Engineer: The target is the DUF4344 metallopeptidase from Sphingomonas: MFKNLLAGAAAAFLAVIPQPSAAQTVVLPGALLLAGYRATCGPVDTMIQPINDIAAAYKGRIILHPRVLDLPRAQQLFWYTHECAHQIFGPGEAAADCWAVQQGKIQGWLTRDELAKLGGTMRYYPGDATHTDGAARVVAMDACFAR

The starting design is an 83-residue minibinder: MMEKIKFGIKAMKNNPNDEISDEDVEKLYNLLKEADESGDDFELTEEQKEFIKKLFEIEDDEELEKVFKQLKNMFEVIKDFKK

Predicted complex (target, then binder):
Amino acid sequence: MFKNLLAGAAAAFLAVIPQPSAAQTVVLPGALLLAGYRATCGPVDTMIQPINDIAAAYKGRIILHPRVLDLPRAQQLFWYTHECAHQIFGPGEAAADCWAVQQGKIQGWLTRDELAKLGGTMRYYPGDATHTDGAARVVAMDACFAR
Amino acid sequence: MMEKIKFGIKAMKNNPNDEISDEDVEKLYNLLKEADESGDDFELTEEQKEFIKKLFEIEDDEELEKVFKQLKNMFEVIKDFKK
């Protein structure tokens, strides 16, 4: 019973000598807490690591940018569940969004007000080659939540 | 379809290390297919409730209802976004 995330504990009395790799944290399946909520995705581990996105998914691993941990609980859980959806359903962003908002509704961590706040964070994001624009994304998520 | 259902079960289970037999995956697939074809009139039999409770290690009927909704959503997402 132990975690490979002991850099903080090992460095407690070595605060004057910061550990060079402390920016990256791996959390084993079943051990992740997001704002007090136990977040799981079967056998998938989670890496807390700065990346050029808020989150990412690789086979067997979810990566969350550290700034996710500063978001309101519903938004932290949305991004985690969105990346977990990629493990189940594949690369489609619409399926991942839809799954995440539906799970939040069923599990009780996403209300309509929290969905509106989430939408506010992305509504004005311009689309690109792989993502629909933020306004269209919010409309689709609202429809999935209502189902 | 079967592979996504198997991983979905794993993602929904409380114990991330549980192995899930191919037989259980097929039974759940057939159950979800029956529910989808029957629509809003579908109700779980007592045997089906026992199967889901055992598979997901739940005892509470309220939790069973939530898990069954999640499973139906999973099935719909697989169908709606299968490309």

Where do they meet?

Analyst: Mostly along the binder's first and fourth helices. Helix 1 and the following loop lie against target Cys41 to Val44 and Gln87 to Phe89. Helix 4 covers target Phe89, Ala94, Ala95, Cys98 and Trp99, and also reaches Gln102, Gln103, Ile106 and Arg147. All structures and outcomes here are computed predictions, not measurements.

Engineer: The starting design is our first template. Does changing lysine 66 to histidine and glutamine 70 to glutamate leave it with less affinity?

Analyst: Yes, far less is predicted. In helix 4, binder Lys66 only grazes target Ile106, while binder Gln70 rests on Ile106 and hydrogen-bonds to target Gln103. The variant has no reliable placement, so its contacts are unknown, and neither change can be blamed alone.

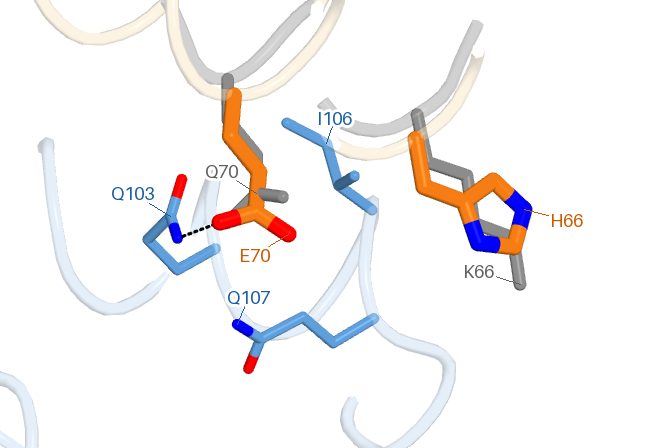
Lysine 66 to histidine and glutamine 70 to glutamate, with old side chains gray, new ones orange, and target Gln103, Ile106 and Gln107 blue. In every panel, a dashed line is a polar contact in that particular model; some don't hold up in repeat predictions, and the text doesn't count them.

Engineer: I only have budget for changes that improve binding. Does alanine 11 to isoleucine qualify?

Analyst: It doesn't; predicted binding falls sharply. Binder Ala11, in helix 1, fits against target Cys41 and Ile88. With isoleucine, no convincing complex emerges. The likely reason is that a space suited to a methyl group cannot take a larger, branched side chain.

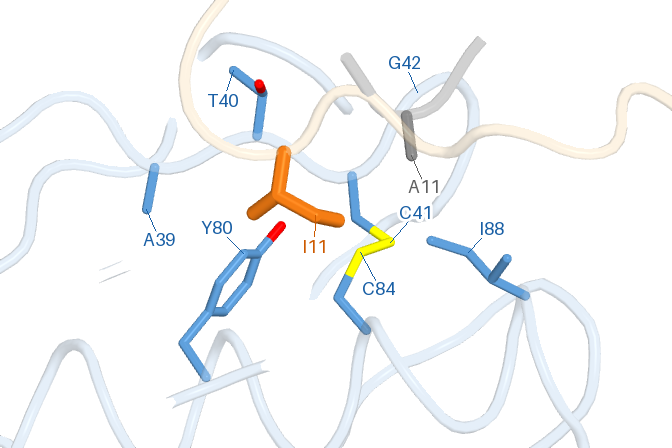
Alanine 11 to isoleucine, overlaid on the template's pose, near target Cys41, Gly42, Cys84 and Ile88.

Engineer: Up, down or flat: how does phenylalanine 81 to tyrosine affect binding?

Analyst: Flat, by prediction. Either ring, late in helix 4, lies on target Ala94, Ala95 and Cys98, so the added hydroxyl seems to offer this nonpolar patch little. Binder Asn73 gains a hydrogen bond to target Gln103 without evident benefit. The template keeps Phe81.

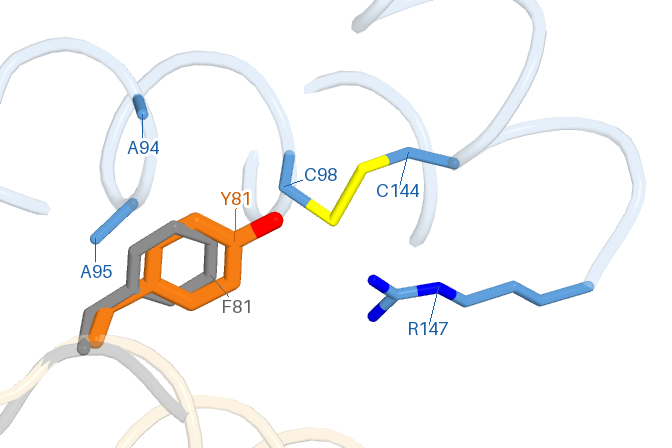
Phenylalanine 81 to tyrosine beside target Ala94, Ala95, Cys98 and Arg147.

Engineer: Summarise what lysine 13 to glycine does to binding.

Analyst: Reduced binding is expected. Both residues merely brush target Thr40 from a binder loop. Elsewhere, binder Asn73 gains a hydrogen bond to target Gln102, but binder Lys4 leaves target Phe89, binder Val77 leaves target Ala95, and binder Asp80 loses its salt bridge to target Arg147. Glycine may loosen the loop and let the helices shift.

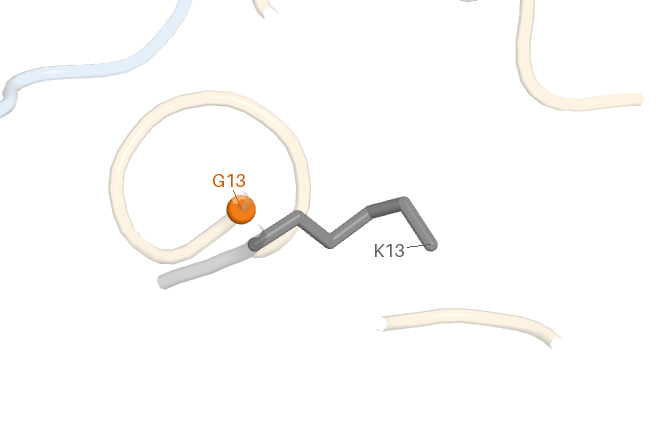
Lysine 13 to glycine, with no target residue near enough to draw.

Engineer: Does the methionine 12 to phenylalanine variant retain less affinity than the template?

Analyst: Yes, it is predicted to retain much less. Binder Met12, in helix 1, has only glancing contact with target Trp99, and the variant cannot be placed with confidence. A rigid ring may not fit where flexible methionine does, though the contacts don't establish that.

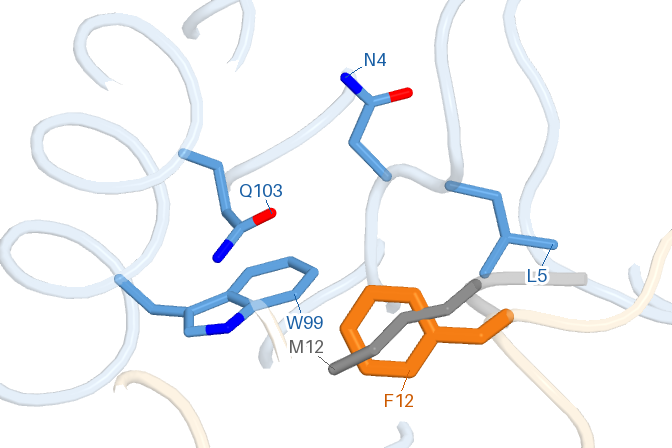
Methionine 12 to phenylalanine with target Asn4, Leu5, Trp99 and Gln103.

Engineer: Does phenylalanine 7 to glutamate earn a place in my budget?

Analyst: It does; computed binding goes up, and this becomes the template. Binder Phe7, in helix 1, lies across target Pro43, Val44, Gln87 and Ile88. Glutamate trades that packing for a salt bridge with target Lys59. Binder Ala11 gains a backbone-to-backbone hydrogen bond with target Gly42, and binder Pro16 exchanges target Pro29 for Pro43. The charge pair may help, or removing the ring may let the binder settle against the target loop.

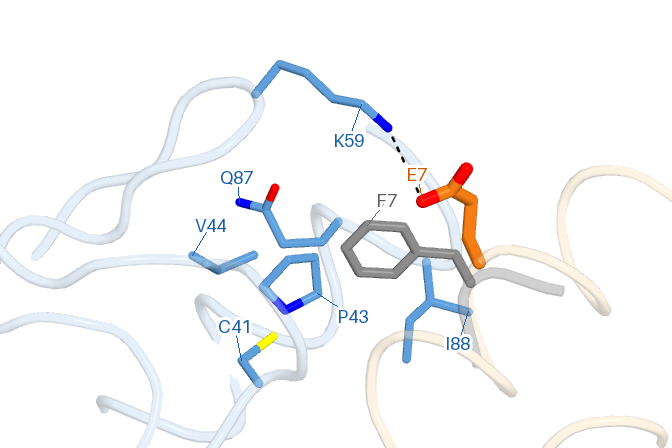
Phenylalanine 7 to glutamate among target Pro43, Val44, Lys59, Gln87 and Ile88.

Engineer: Is binding up, down or flat with glutamine 70 to tyrosine?

Analyst: Down, and steeply, in the prediction. In this template, binder Gln70 rests against target Gln103 and Ile106. Tyrosine leaves the binder without a dependable binding position, which suggests that a broad, stiff ring suits this spot poorly.

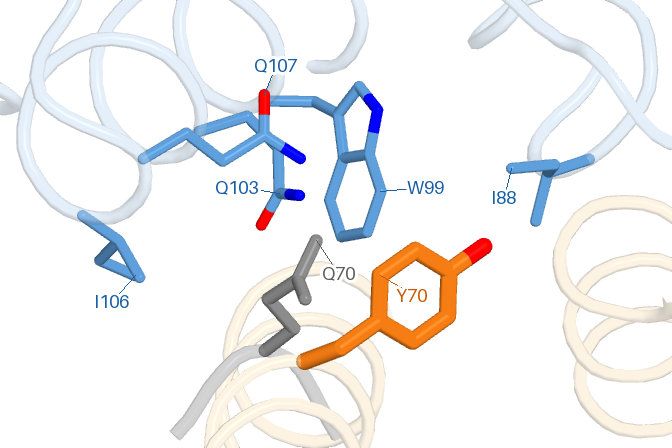
Glutamine 70 to tyrosine near target Trp99, Gln103, Ile106 and Gln107.

Engineer: Sum up the effect of glutamate 7 to methionine together with methionine 74 to leucine.

Analyst: Enhanced binding is predicted, and both changes enter the template. Binder position 7 gives up the salt bridge with target Lys59 and lies against target Ile88 instead. In helix 4, binder Met74 contacts target Phe89, whereas Leu74 reaches both Phe89 and Trp99. Each adds hydrophobic contact, plausibly enough together to outweigh the lost charge pair, but this round cannot divide the credit.

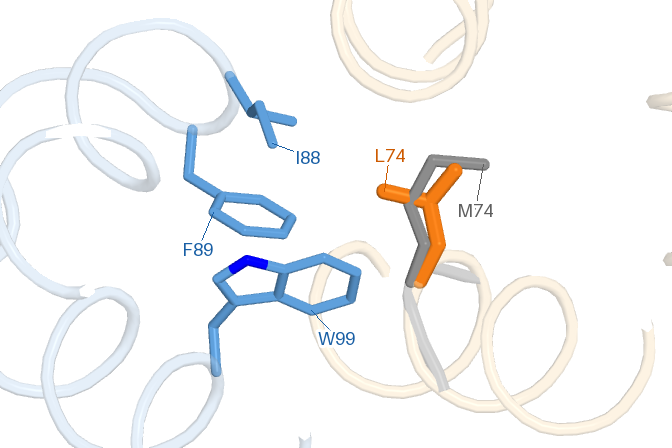
Methionine 74 to leucine with target Ile88, Phe89 and Trp99.

Engineer: Does lysine 83 to asparagine cost any affinity?

Analyst: No, modelled affinity is about the same. Neither residue makes lasting contact with the target from the binder's tail. A hydrogen bond appears between binder Gln70 and target Gln103, but brings no clear gain, so Lys83 stays.

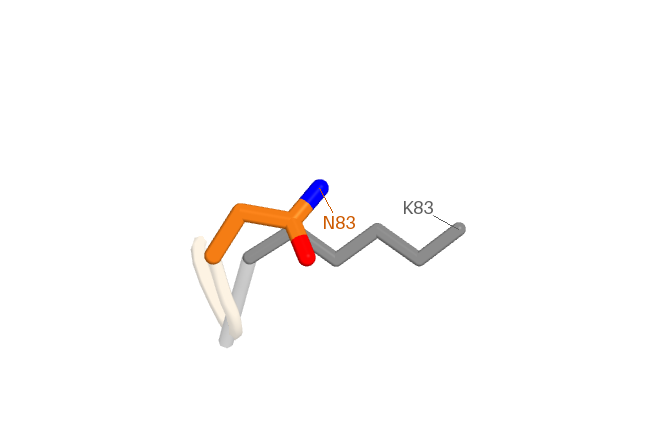
Lysine 83 to asparagine, with no target residue within drawing distance.

Engineer: Would lysine 69 to aspartate plus glutamine 70 to histidine qualify for the budget?

Analyst: It wouldn't; predicted binding drops a long way. Binder Lys69 and Gln70 both lean on target Ile106, and the variant yields no trustworthy arrangement. Aspartate lacks lysine's long carbon stem, and histidine puts another ring at position 70. Either or both could be responsible.

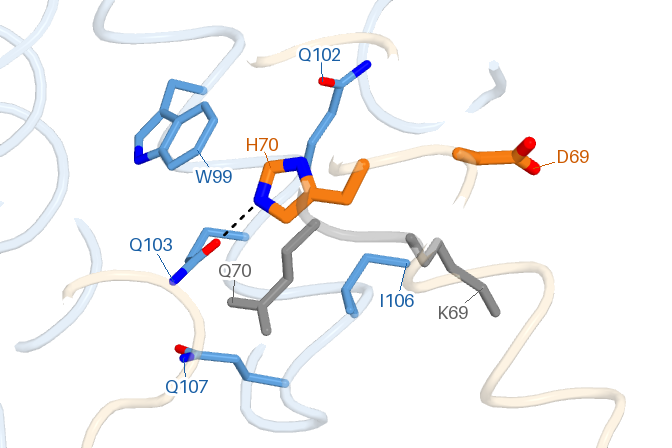
Lysine 69 to aspartate and glutamine 70 to histidine near target Gln102, Gln103, Ile106 and Gln107.

Engineer: Up, down or flat for proline 16 to leucine?

Analyst: Down, as computed. In the binder loop, Pro16 nestles against target Pro29, Gly42 and Pro43, while leucine only skims Pro43. Binder Gln70 and Asn73 gain hydrogen bonds to target Gln103, which don't make up the loss. Proline's compact ring probably both shapes the loop and matches this surface.

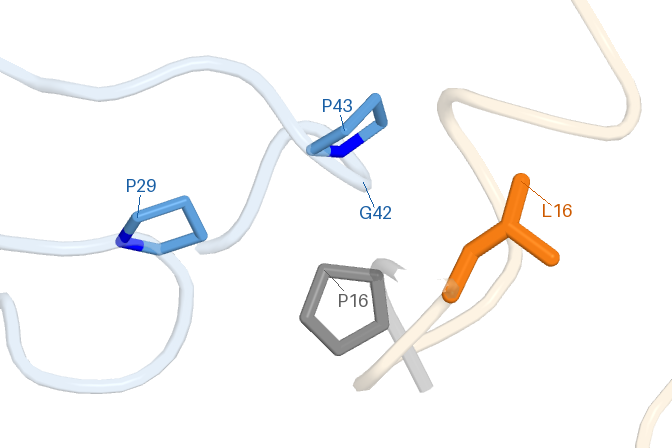
Proline 16 to leucine beside target Pro29, Gly42 and Pro43.

Engineer: What is the binding consequence of asparagine 73 to serine?

Analyst: Stronger predicted binding, so serine joins the template. Binder Asn73, in helix 4, simply rests on target Gln102. Serine keeps that contact and hydrogen-bonds to both Gln102 and Gln103. Further hydrogen bonds form from binder Gln70 to target Gln103 and from binder Glu76 to target Gln102. The shorter side chain seems to allow a polar network around both target glutamines.

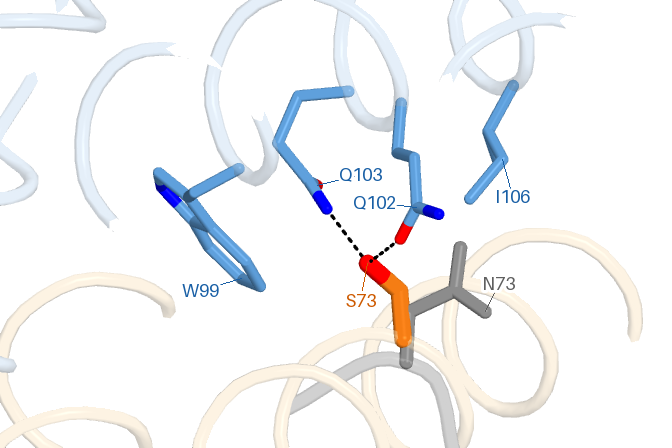
Asparagine 73 to serine with target Trp99, Gln102, Gln103 and Ile106.

Engineer: Does glutamine 70 to methionine hold less affinity than that template?

Analyst: No, it is expected to hold about as much. Methionine loses the hydrogen bond to target Gln103 and the contact with Ile106, but lies along target Gln103 and Gln107. Binder Pro16 also picks up target Pro29. The hydrogen bond therefore looks dispensable when the side chain stays slender and uncharged. The template keeps Gln70.

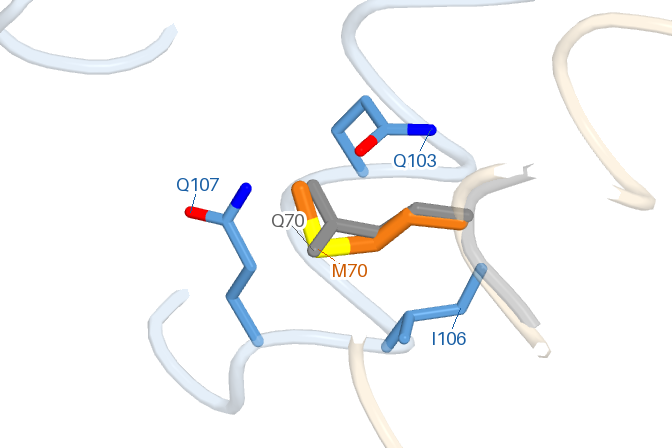
Glutamine 70 to methionine beside target Gln103, Ile106 and Gln107.

Engineer: Is phenylalanine 81 to histidine worth my budget?

Analyst: It isn't; predicted binding is flat. Histidine covers the same target Ala94, Ala95 and Cys98 as phenylalanine. Taken with tyrosine, this suggests the patch accepts a flat ring with little regard for its polarity. Binder Phe81 stays.

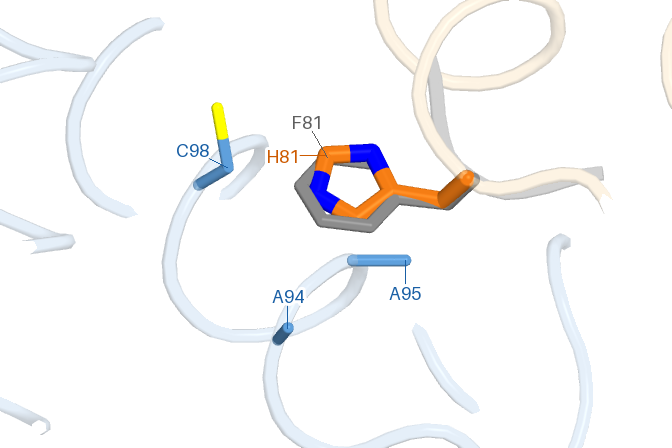
Phenylalanine 81 to histidine with target Ala94, Ala95 and Cys98.

Engineer: Does glycine 8 to phenylalanine send binding up or down, or leave it flat?

Analyst: Far down, according to the prediction. Binder Gly8, in helix 1, hardly reaches target Ile88. Phenylalanine presses on target Ile88 and Trp99, and binder Lys4 also gains Ile88, while binder Gln70 loses its packing against target Gln103. Those contacts don't explain so large a fall. The ring may act as a wedge where the two proteins need to sit close.

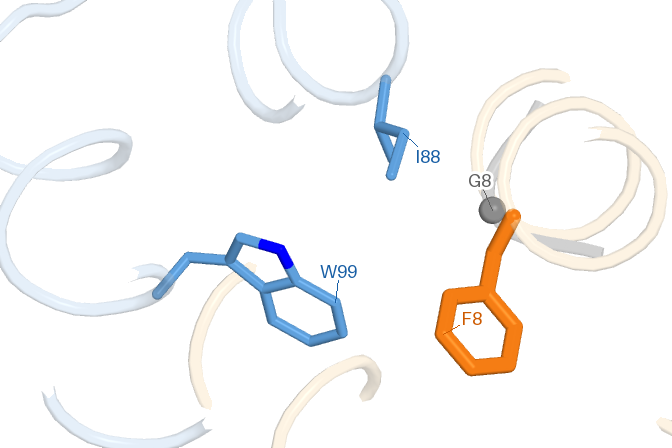
Glycine 8 to phenylalanine beside target Ile88 and Trp99.

Engineer: Summarise the effect of lysine 10 to alanine.

Analyst: Essentially unaltered binding, as modelled. At this helix 1 position, both residues only graze target Gly42 and Pro43, so lysine's length and charge seem to contribute little. The change is not carried forward.

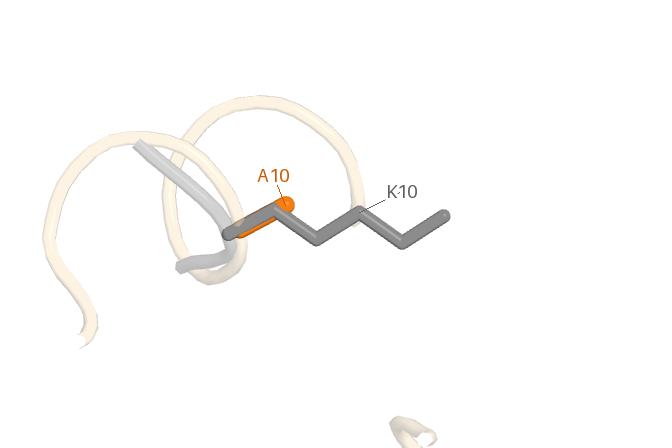
Lysine 10 to alanine, with no target residue close enough to show.

Engineer: Which design comes out best overall?

Analyst: The one carrying phenylalanine 7 to methionine, by way of glutamate, along with asparagine 73 to serine and methionine 74 to leucine. It is predicted to bind far better than the start, and its interface is modelled with confidence.

Its sequence is: MMEKIKMGIKAMKNNPNDEISDEDVEKLYNLLKEADESGDDFELTEEQKEFIKKLFEIEDDEELEKVFKQLKSLFEVIKDFKK

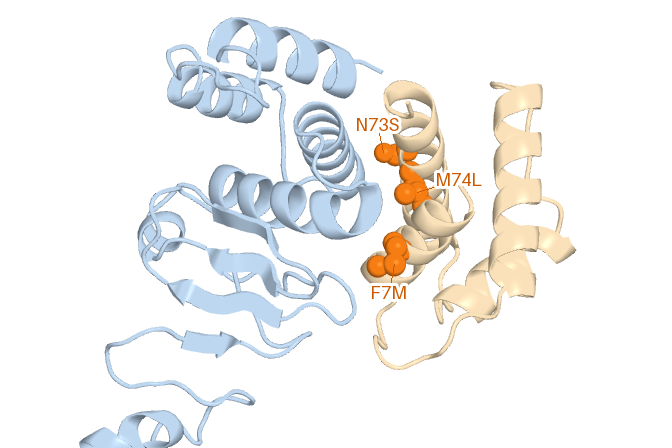
The whole final complex, with the target pale blue, the binder pale orange, and the changed binder side chains Met7, Ser73 and Leu74 as orange spheres.

Engineer: So what does this target want from a binder?

Analyst: The predictions favor a hydrophobic centre with a polar edge. Binder Met7 and Ala11 cover target Ile88, while binder Leu74, Val77 and Ile78 gather around target Phe89, with Leu74 also reaching target Trp99. Met7 and Leu74 are supported only as a pair. A ring at binder position 81 covers target Ala94, Ala95 and Cys98, and phenylalanine, tyrosine and histidine serve about equally.

At the edge, they favor a small hydrogen-bonding residue, binder Ser73, facing target Gln102 and Gln103, and a slender, neutral glutamine or methionine at binder position 70. Binder Glu76 and Asp80 form salt bridges with target Arg147, though no round tests them directly. Binder Pro16 suits the target loop at Gly42 and Pro43, whereas binder Lys10 and Lys83 appear replaceable.

They disfavor bulkier side chains at binder positions 8, 11 and 12, glycine at 13, leucine at 16 and tyrosine at 70, as well as the paired changes at 66 and 70 or at 69 and 70. Overall, the predictions favor a close fit over added bulk, even when the bulk makes new contacts.